# Side-chain swaps in a minibinder against a Nitrososphaera protein

The target is the Nitrososphaera output domain-containing protein.

Target sequence: MVDAETLAEAILDSLKEIFGPPVFHSLMELIAEDYLGEMDARTAIIERPDLFERAFVGLLGEAGKKILADICEGLCAEFLLDENAADLKTGDLAECMAIIIPKS

Starting minibinder: MSELLKEVAERVMEKAKKLGEEAREGLKRFIEILADMYENGEIDDEDLEHLERAMKRIIKKLQ

Computed backbone of the complex, before any changes:
Amino acid sequence: MVDAETLAEAILDSLKEIFGPPVFHSLMELIAEDYLGEMDARTAIIERPDLFERAFVGLLGEAGKKILADICEGLCAEFLLDENAADLKTGDLAECMAIIIPKS
Amino acid sequence: MSELLKEVAERVMEKAKKLGEEAREGLKRFIEILADMYENGEIDDEDLEHLERAMKRIIKKLQ
Repeated sequence: MVDAETLAEAILDSLKEIFGPPVFHSLMELIAEDYLGEMDARTAIIERPDLFERAFVGLLGEAGKKILADICEGLCAEFLLDENAADLKTGDLAECMAIIIPKS
Repeated sequence: MSELLKEVAERVMEKAKKLGEEAREGLKRFIEILADMYENGEIDDEDLEHLERAMKRIIKKLQ
């Protein structure tokens, strides 16, 4: 079963792999300090993925949106068996997480 | 590689030269990703200028 905590860790791990640990941590600190108020990045992904994406795109612009879209596409391929992965291109982060975390 | 992309990369890496190797490698990977997006038309000149400012803020945070 995939839940929001599991997805948040996968998203953060993907970002850390892309940027490497020092750049990743600086990036998360900047996002939290400048855009998230007192909420940290992990909590934002779990509870307010719309806010996290807005913050990430605020800092990194259109490249940030594409980076998150690529991560979401990979997570959909990993968690949804491939038939649904091709349809994720319309999604934002919150939509991606809603697709992966099924409601029974 | 466009001249703007080369200039952005050079300015960022010059500012990052006193950072540790892992941080500089992370910035290089980021620049390579941006170069690919730029060459494919997924980001434009304004996006590169915005990203240069963002990378400078990242670097300042690491100092």

Every structure here is a prediction, and every binding outcome is inferred from those structures rather than measured.

## 1. R29S

With R29S, the modelled interaction gets stronger than in the starting design. Arg29, on the binder's second helix, hydrogen-bonds to the backbone of target Ile18, and serine keeps that bond. A short side chain may cost less to hold in place, though the contacts alone do not explain the gain. This mutant becomes the reference, the design on which further swaps are made and judged.

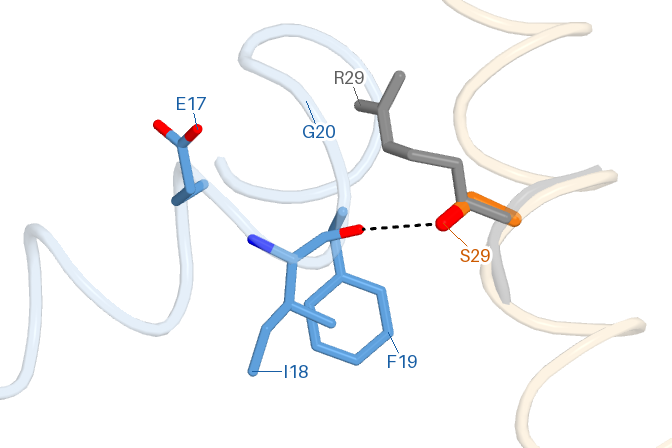
R29S near target Ile18 and Phe19, with the old side chain in gray, the new one in orange and target residues in blue. Each close-up shows one of several predicted models, with close polar atoms joined by dashes; only those that persist from model to model count as bonds in the text.

## 2. E42D+H50V

E42D+H50V is predicted to be beneficial. In a binder loop, Asp42 rests against target Lys66 as Glu42 did. On the third helix, His50 meets target Leu60 and hydrogen-bonds to the backbone of Gly58 and Leu59, whereas Val50 only grazes that stretch.

Elsewhere, binder Asp47 reaches target Glu62, and binder Lys61 trades contact with target Ser26 for a salt bridge to Glu29. The helix may settle better without histidine, but neither swap can be credited alone. Both enter the reference.

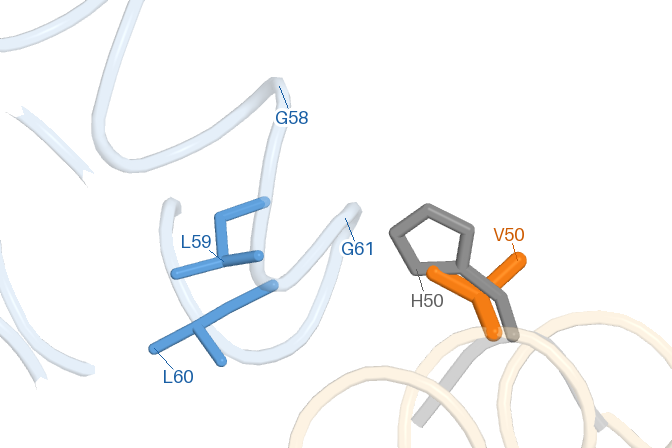
H50V beside target Gly58, Leu59, Leu60 and Gly61.

## 3. I43A

The swap I43A is predicted to be neutral. Ile43, in the binder's loop, lies against target Glu62 and Ala63, which alanine no longer reaches. A few other contacts go too, but binder Ser29 and Ile33 pick up target Phe19, and Ile33 also meets target Ile67, which may compensate. The reference keeps Ile43.

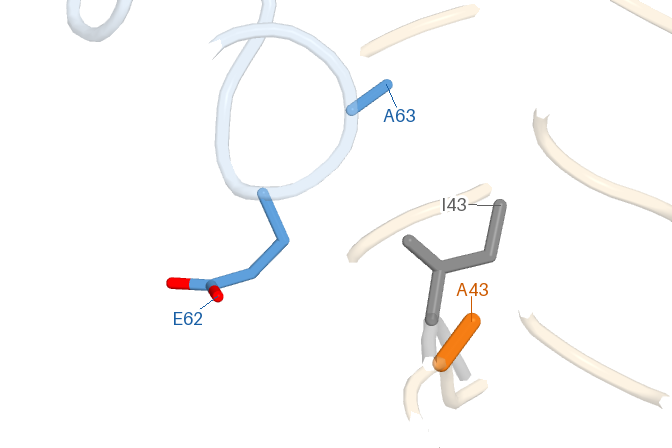
I43A next to target Glu62 and Ala63.

## 4. E22M+D47K

The E22M+D47K mutant is expected to be a much weaker binder. Met22, on the binder's second helix, retains glutamate's contacts with target Pro21 and Pro22. Lys47, on the third, still meets target Glu62, but forms no salt bridge despite the opposite charge. In the binder's loop, Asp42 loses target Lys66 and Ile43 loses target Ala63, so the nearby charge reversal may unsettle this region. Neither swap is kept.

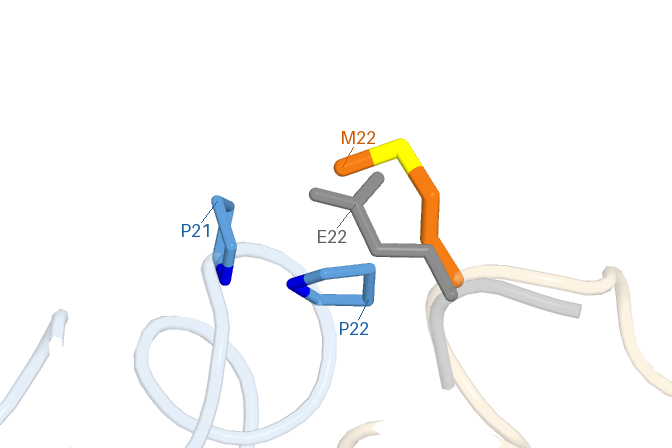
E22M against target Pro21 and Pro22.

## 5. R57K+L62P

The modelled interaction gets weaker with R57K+L62P. Both positions lie on the binder's third helix. Arg57 leans on target Leu30 and forms a salt bridge with Asp34, while lysine merely brushes Leu30. Binder Leu62 covers target Pro22, Val23 and Ser26, and proline gives up that patch. Proline also lacks the backbone hydrogen that helices use for bonding, making it a plausible cause, though the effects are not separated. The reference stands.

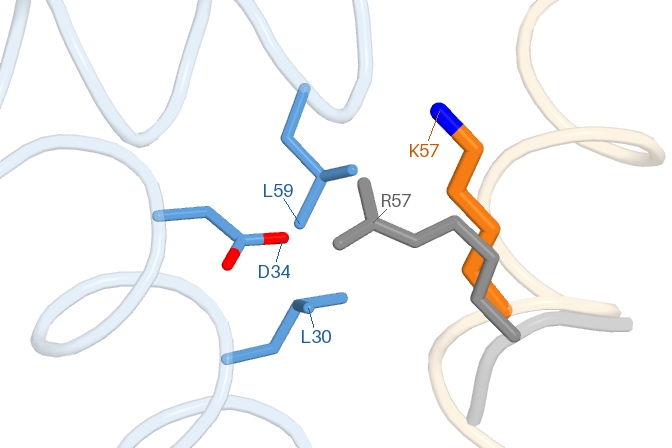
R57K with target Leu30, Asp34 and Leu59.

## 6. I33A+L51K

I33A+L51K is predicted to be strongly deleterious. In the reference, Ile33 on the second helix only skims target Ile18, while Leu51 on the third nestles against target Leu60 and Ala63. The mutant cannot be placed reliably on the target, so its contacts are unknown. A charge on this nonpolar patch is probably costly, and trimming Ile33 might also loosen the binder's own fold. Both swaps are dropped.

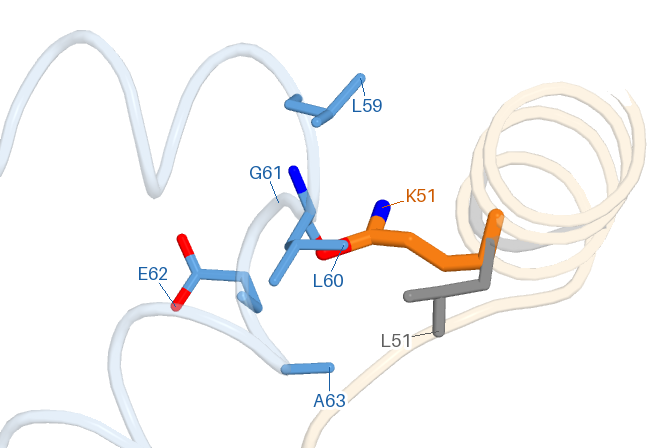
L51K near the target stretch from Leu59 to Ala63.

## 7. M37Q

M37Q leaves the modelled interaction about as strong as before. Met37, on the binder's second helix, touches target Ala63, Lys66 and Ile67. Glutamine, similar in length but polar, loses Ile67 and adds a hydrogen bond to the backbone of Ala63. The gain and loss may roughly cancel, and Met37 stays.

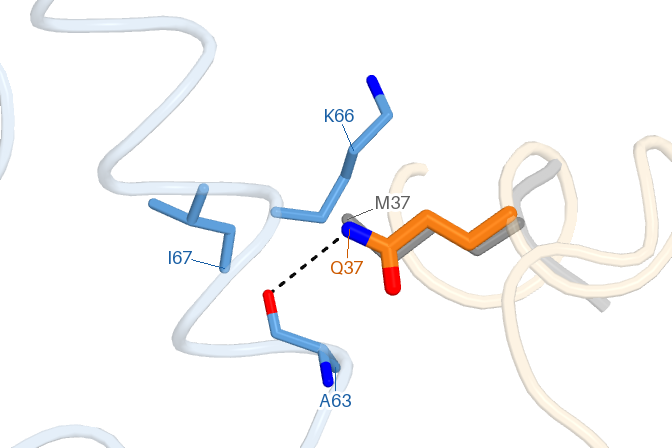
M37Q facing target Ala63, Lys66 and Ile67.

## 8. E22L

The E22L mutant is expected to bind about as well as the reference. Binder Glu22 spans target Pro21 and Pro22, whereas leucine touches only Pro22, and binder Leu62 slips off target Val23. The negative charge appears dispensable, yet a greasier side chain brings no benefit. This tolerance hints that D47K was the greater problem in mutant 4. Glu22 is retained.

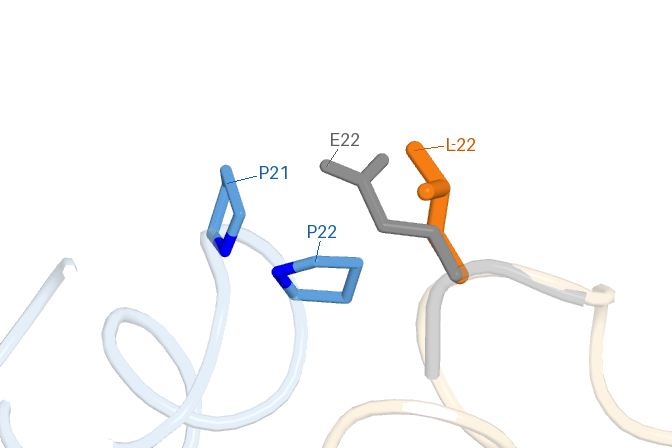
E22L beside target Pro21 and Pro22.

## 9. S2P+L62M

S2P+L62M is expected to give a stronger binder. Position 2, at the binder's N terminus, makes no lasting target contact as either residue. Binder Met62 covers target Pro22, Val23 and Ser26, just as leucine did. Nearby, binder Ile58 shifts from target Val23 to target Leu27, while binder Ser29 loses its bond to target Ile18 and binder Phe30 leaves target Leu60.

Flexible, unbranched methionine may fit this patch better, although an indirect contribution from Pro2 cannot be excluded. Both swaps join the reference.

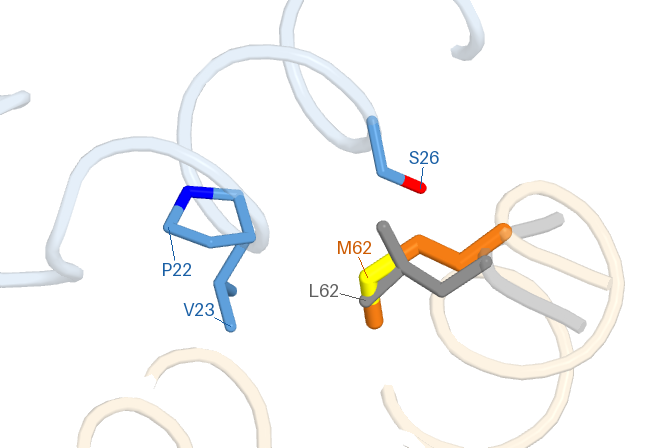
L62M over target Pro22, Val23 and Ser26.

## 10. E22R+D47F

With E22R+D47F, the modelled interaction gets far weaker. In the reference, binder Glu22 meets target Pro21 and Pro22, and binder Asp47 meets target Glu62. The mutant yields no trustworthy arrangement to compare. Replacing Asp47 again accompanies a large loss, which suggests that it matters, though arginine at position 22 could do harm of its own. The pair is discarded.

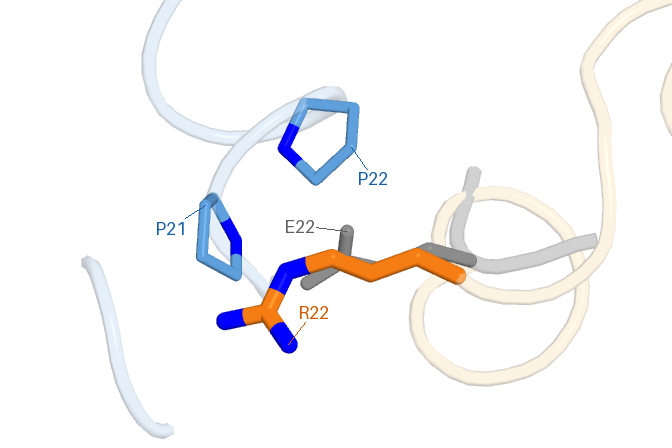
E22R near target Pro21 and Pro22, with the mutant overlaid on the reference's pose.

## 11. F30Y+L51K

The combination F30Y+L51K is predicted to be highly deleterious. Phe30, on the binder's second helix, contacts target Phe19. Tyrosine keeps this, adds target Leu60 and Ala63, and hydrogen-bonds to the Leu60 backbone. Binder Lys51 stays on target Leu60, exchanges Ala63 for Gly61 and bonds to the Leu59 backbone. Meanwhile, binder Asp42, Ile43 and Asp47 all lose contacts.

The new hydrogen bonds may not repay the cost of stripping water from polar groups at a nonpolar surface. The reference is unchanged.

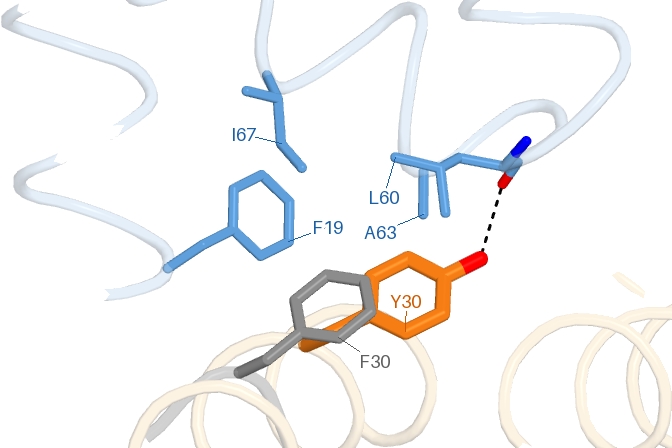
F30Y among target Phe19, Leu60, Ala63 and Ile67.

## 12. E14Q+F30Y

A much weaker binder is expected from E14Q+F30Y. Position 14, on the binder's first helix, has no stable target contact before or after, and binder Tyr30 meets target Phe19 as phenylalanine does. The contacts do not explain the loss. Since both tyrosine mutants fare poorly, the added hydroxyl is the likelier cause, though neither isolates it. Both swaps are set aside.

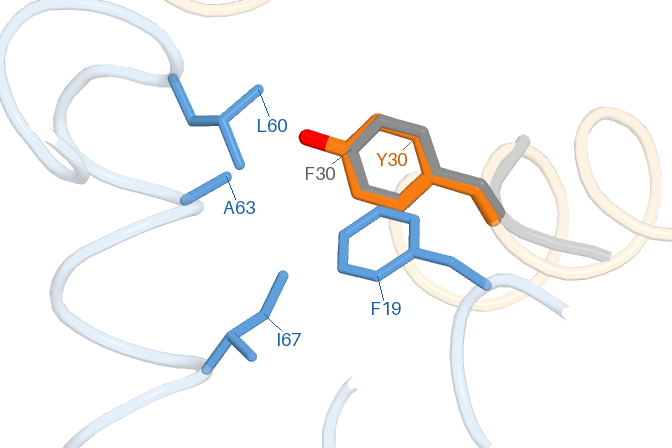
F30Y in this mutant, with target Phe19, Leu60, Ala63 and Ile67.

## 13. A23I

A23I makes the modelled interaction much weaker. Ala23, on the binder's second helix, sits against target Pro22. Isoleucine keeps that contact, but binder Glu22 loses target Pro21 and binder Ile33 gains target Ile18. The likely reading is that a bulky, branched side chain has too little room against the rigid proline ring and shifts the helix. Ala23 stays.

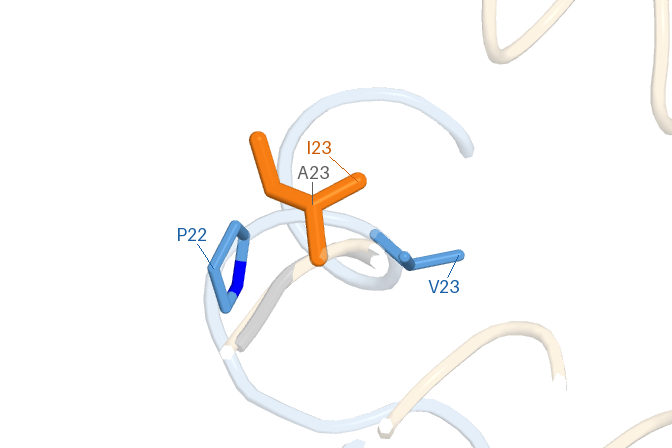
A23I against target Pro22 and Val23.

## 14. F30L

On its own, F30L is predicted to be deleterious. The binder's new leucine still touches target Phe19, so the contact partners give no explanation. Leucine is hydrophobic but smaller than phenylalanine and lacks its flat ring, suggesting that size or aromatic packing matters here. The reference keeps Phe30.

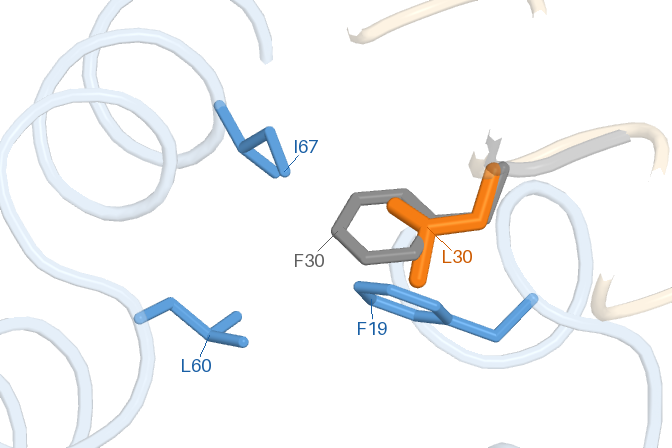
F30L near target Phe19, Leu60 and Ile67.

## 15. E22Q+R57A

E22Q+R57A is predicted to be neutral. Binder Gln22 preserves the contacts with target Pro21 and Pro22. Binder Ala57 hardly reaches target Leu30 and cannot form the salt bridge to Asp34. Unless glutamine compensates, that bridge contributes little, as is common for ion pairs exposed to water. This also points toward L62P as the cause in mutant 5. Neither swap is adopted.

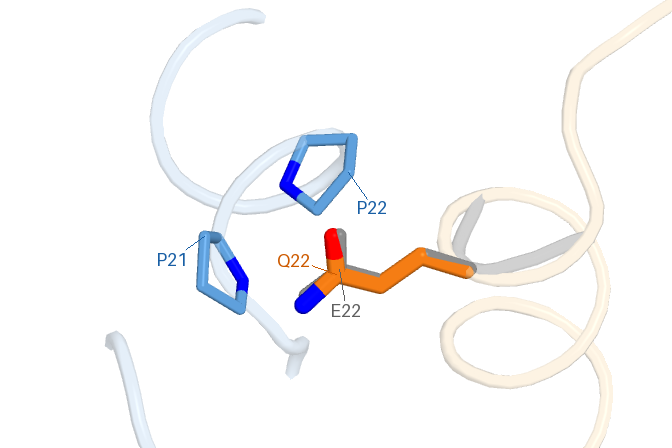
E22Q alongside target Pro21 and Pro22.

## 16. L51F+R57E

The L51F+R57E mutant is expected to be a far weaker binder. Binder Phe51 loses leucine's hold on target Leu60 and Ala63, perhaps because the ring does not fit, although binder Phe30 regains Leu60. Binder Glu57 still lies on target Leu30 but brings a negative charge close to Asp34. Lost packing and repulsion could both contribute, and the reference stays as it is.

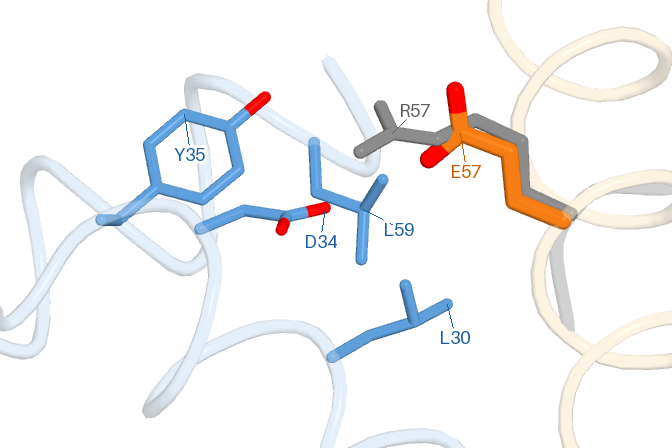
R57E near target Leu30, Asp34 and Tyr35.

## 17. E39A

With E39A, the modelled interaction is essentially unchanged. Position 39, on the binder's second helix, makes no persistent target contact as glutamate or alanine, and both residues suit a helix, which probably explains the tolerance. The swap is not carried forward.

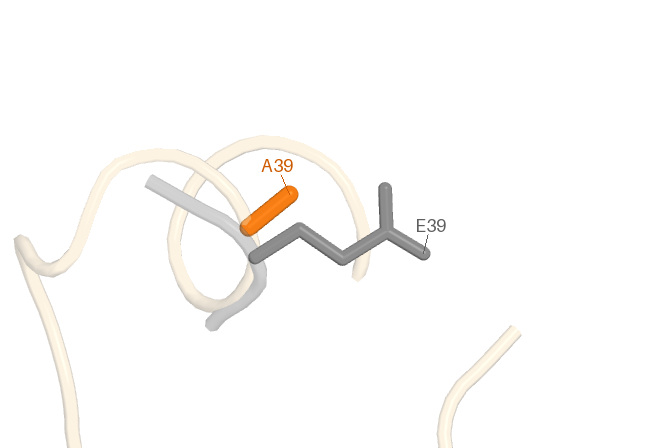
E39A, with no target residue close enough to be drawn.

## The final design and what the target favors

The best design is mutant 9, which carries S2P+R29S+E42D+H50V+L62M. It is expected to be a much stronger binder than the starting design, and its interface is predicted with confidence.

Final sequence: MPELLKEVAERVMEKAKKLGEEAREGLKSFIEILADMYENGDIDDEDLEVLERAMKRIIKKMQ

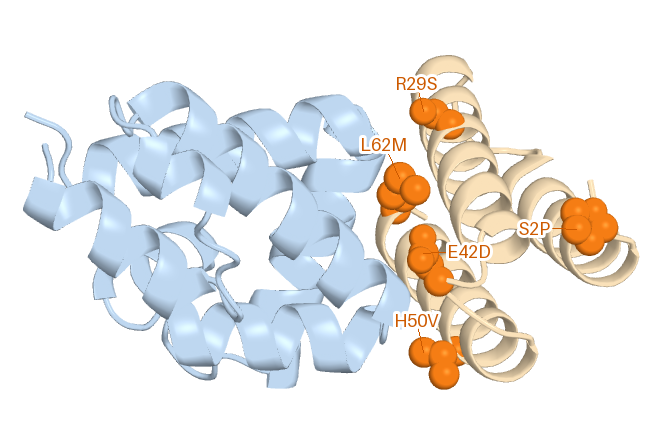
The final complex, with the target in pale blue, the binder in pale orange and side chains that differ from the start as orange spheres.

The predictions favor closely fitted nonpolar side chains on the binder's second and third helices. These are a small Ala23 against target Pro22, an aromatic Phe30 against target Phe19, and Leu51 against target Leu60 and Ala63. Methionine appears to suit binder position 62, over target Pro22, Val23 and Ser26. The evidence for positions 51 and 62 comes only from paired swaps. Binder Leu27, Ala54, Ile58 and Lys61 also line the interface but are untested.

Around this core, the predictions favor serine over arginine at binder position 29, Asp42 and Val50 as a pair, and probably keeping Asp47. Binder positions 22, 37, 39, 43 and 57 each accept at least one swap with little predicted change.

They argue against bulk at binder position 23 and against leucine or, probably, tyrosine at 30. Less certainly, because the swaps come in pairs, they disfavor lysine or phenylalanine at 47 and 51, proline at 62, and a negative charge at 57 facing target Asp34.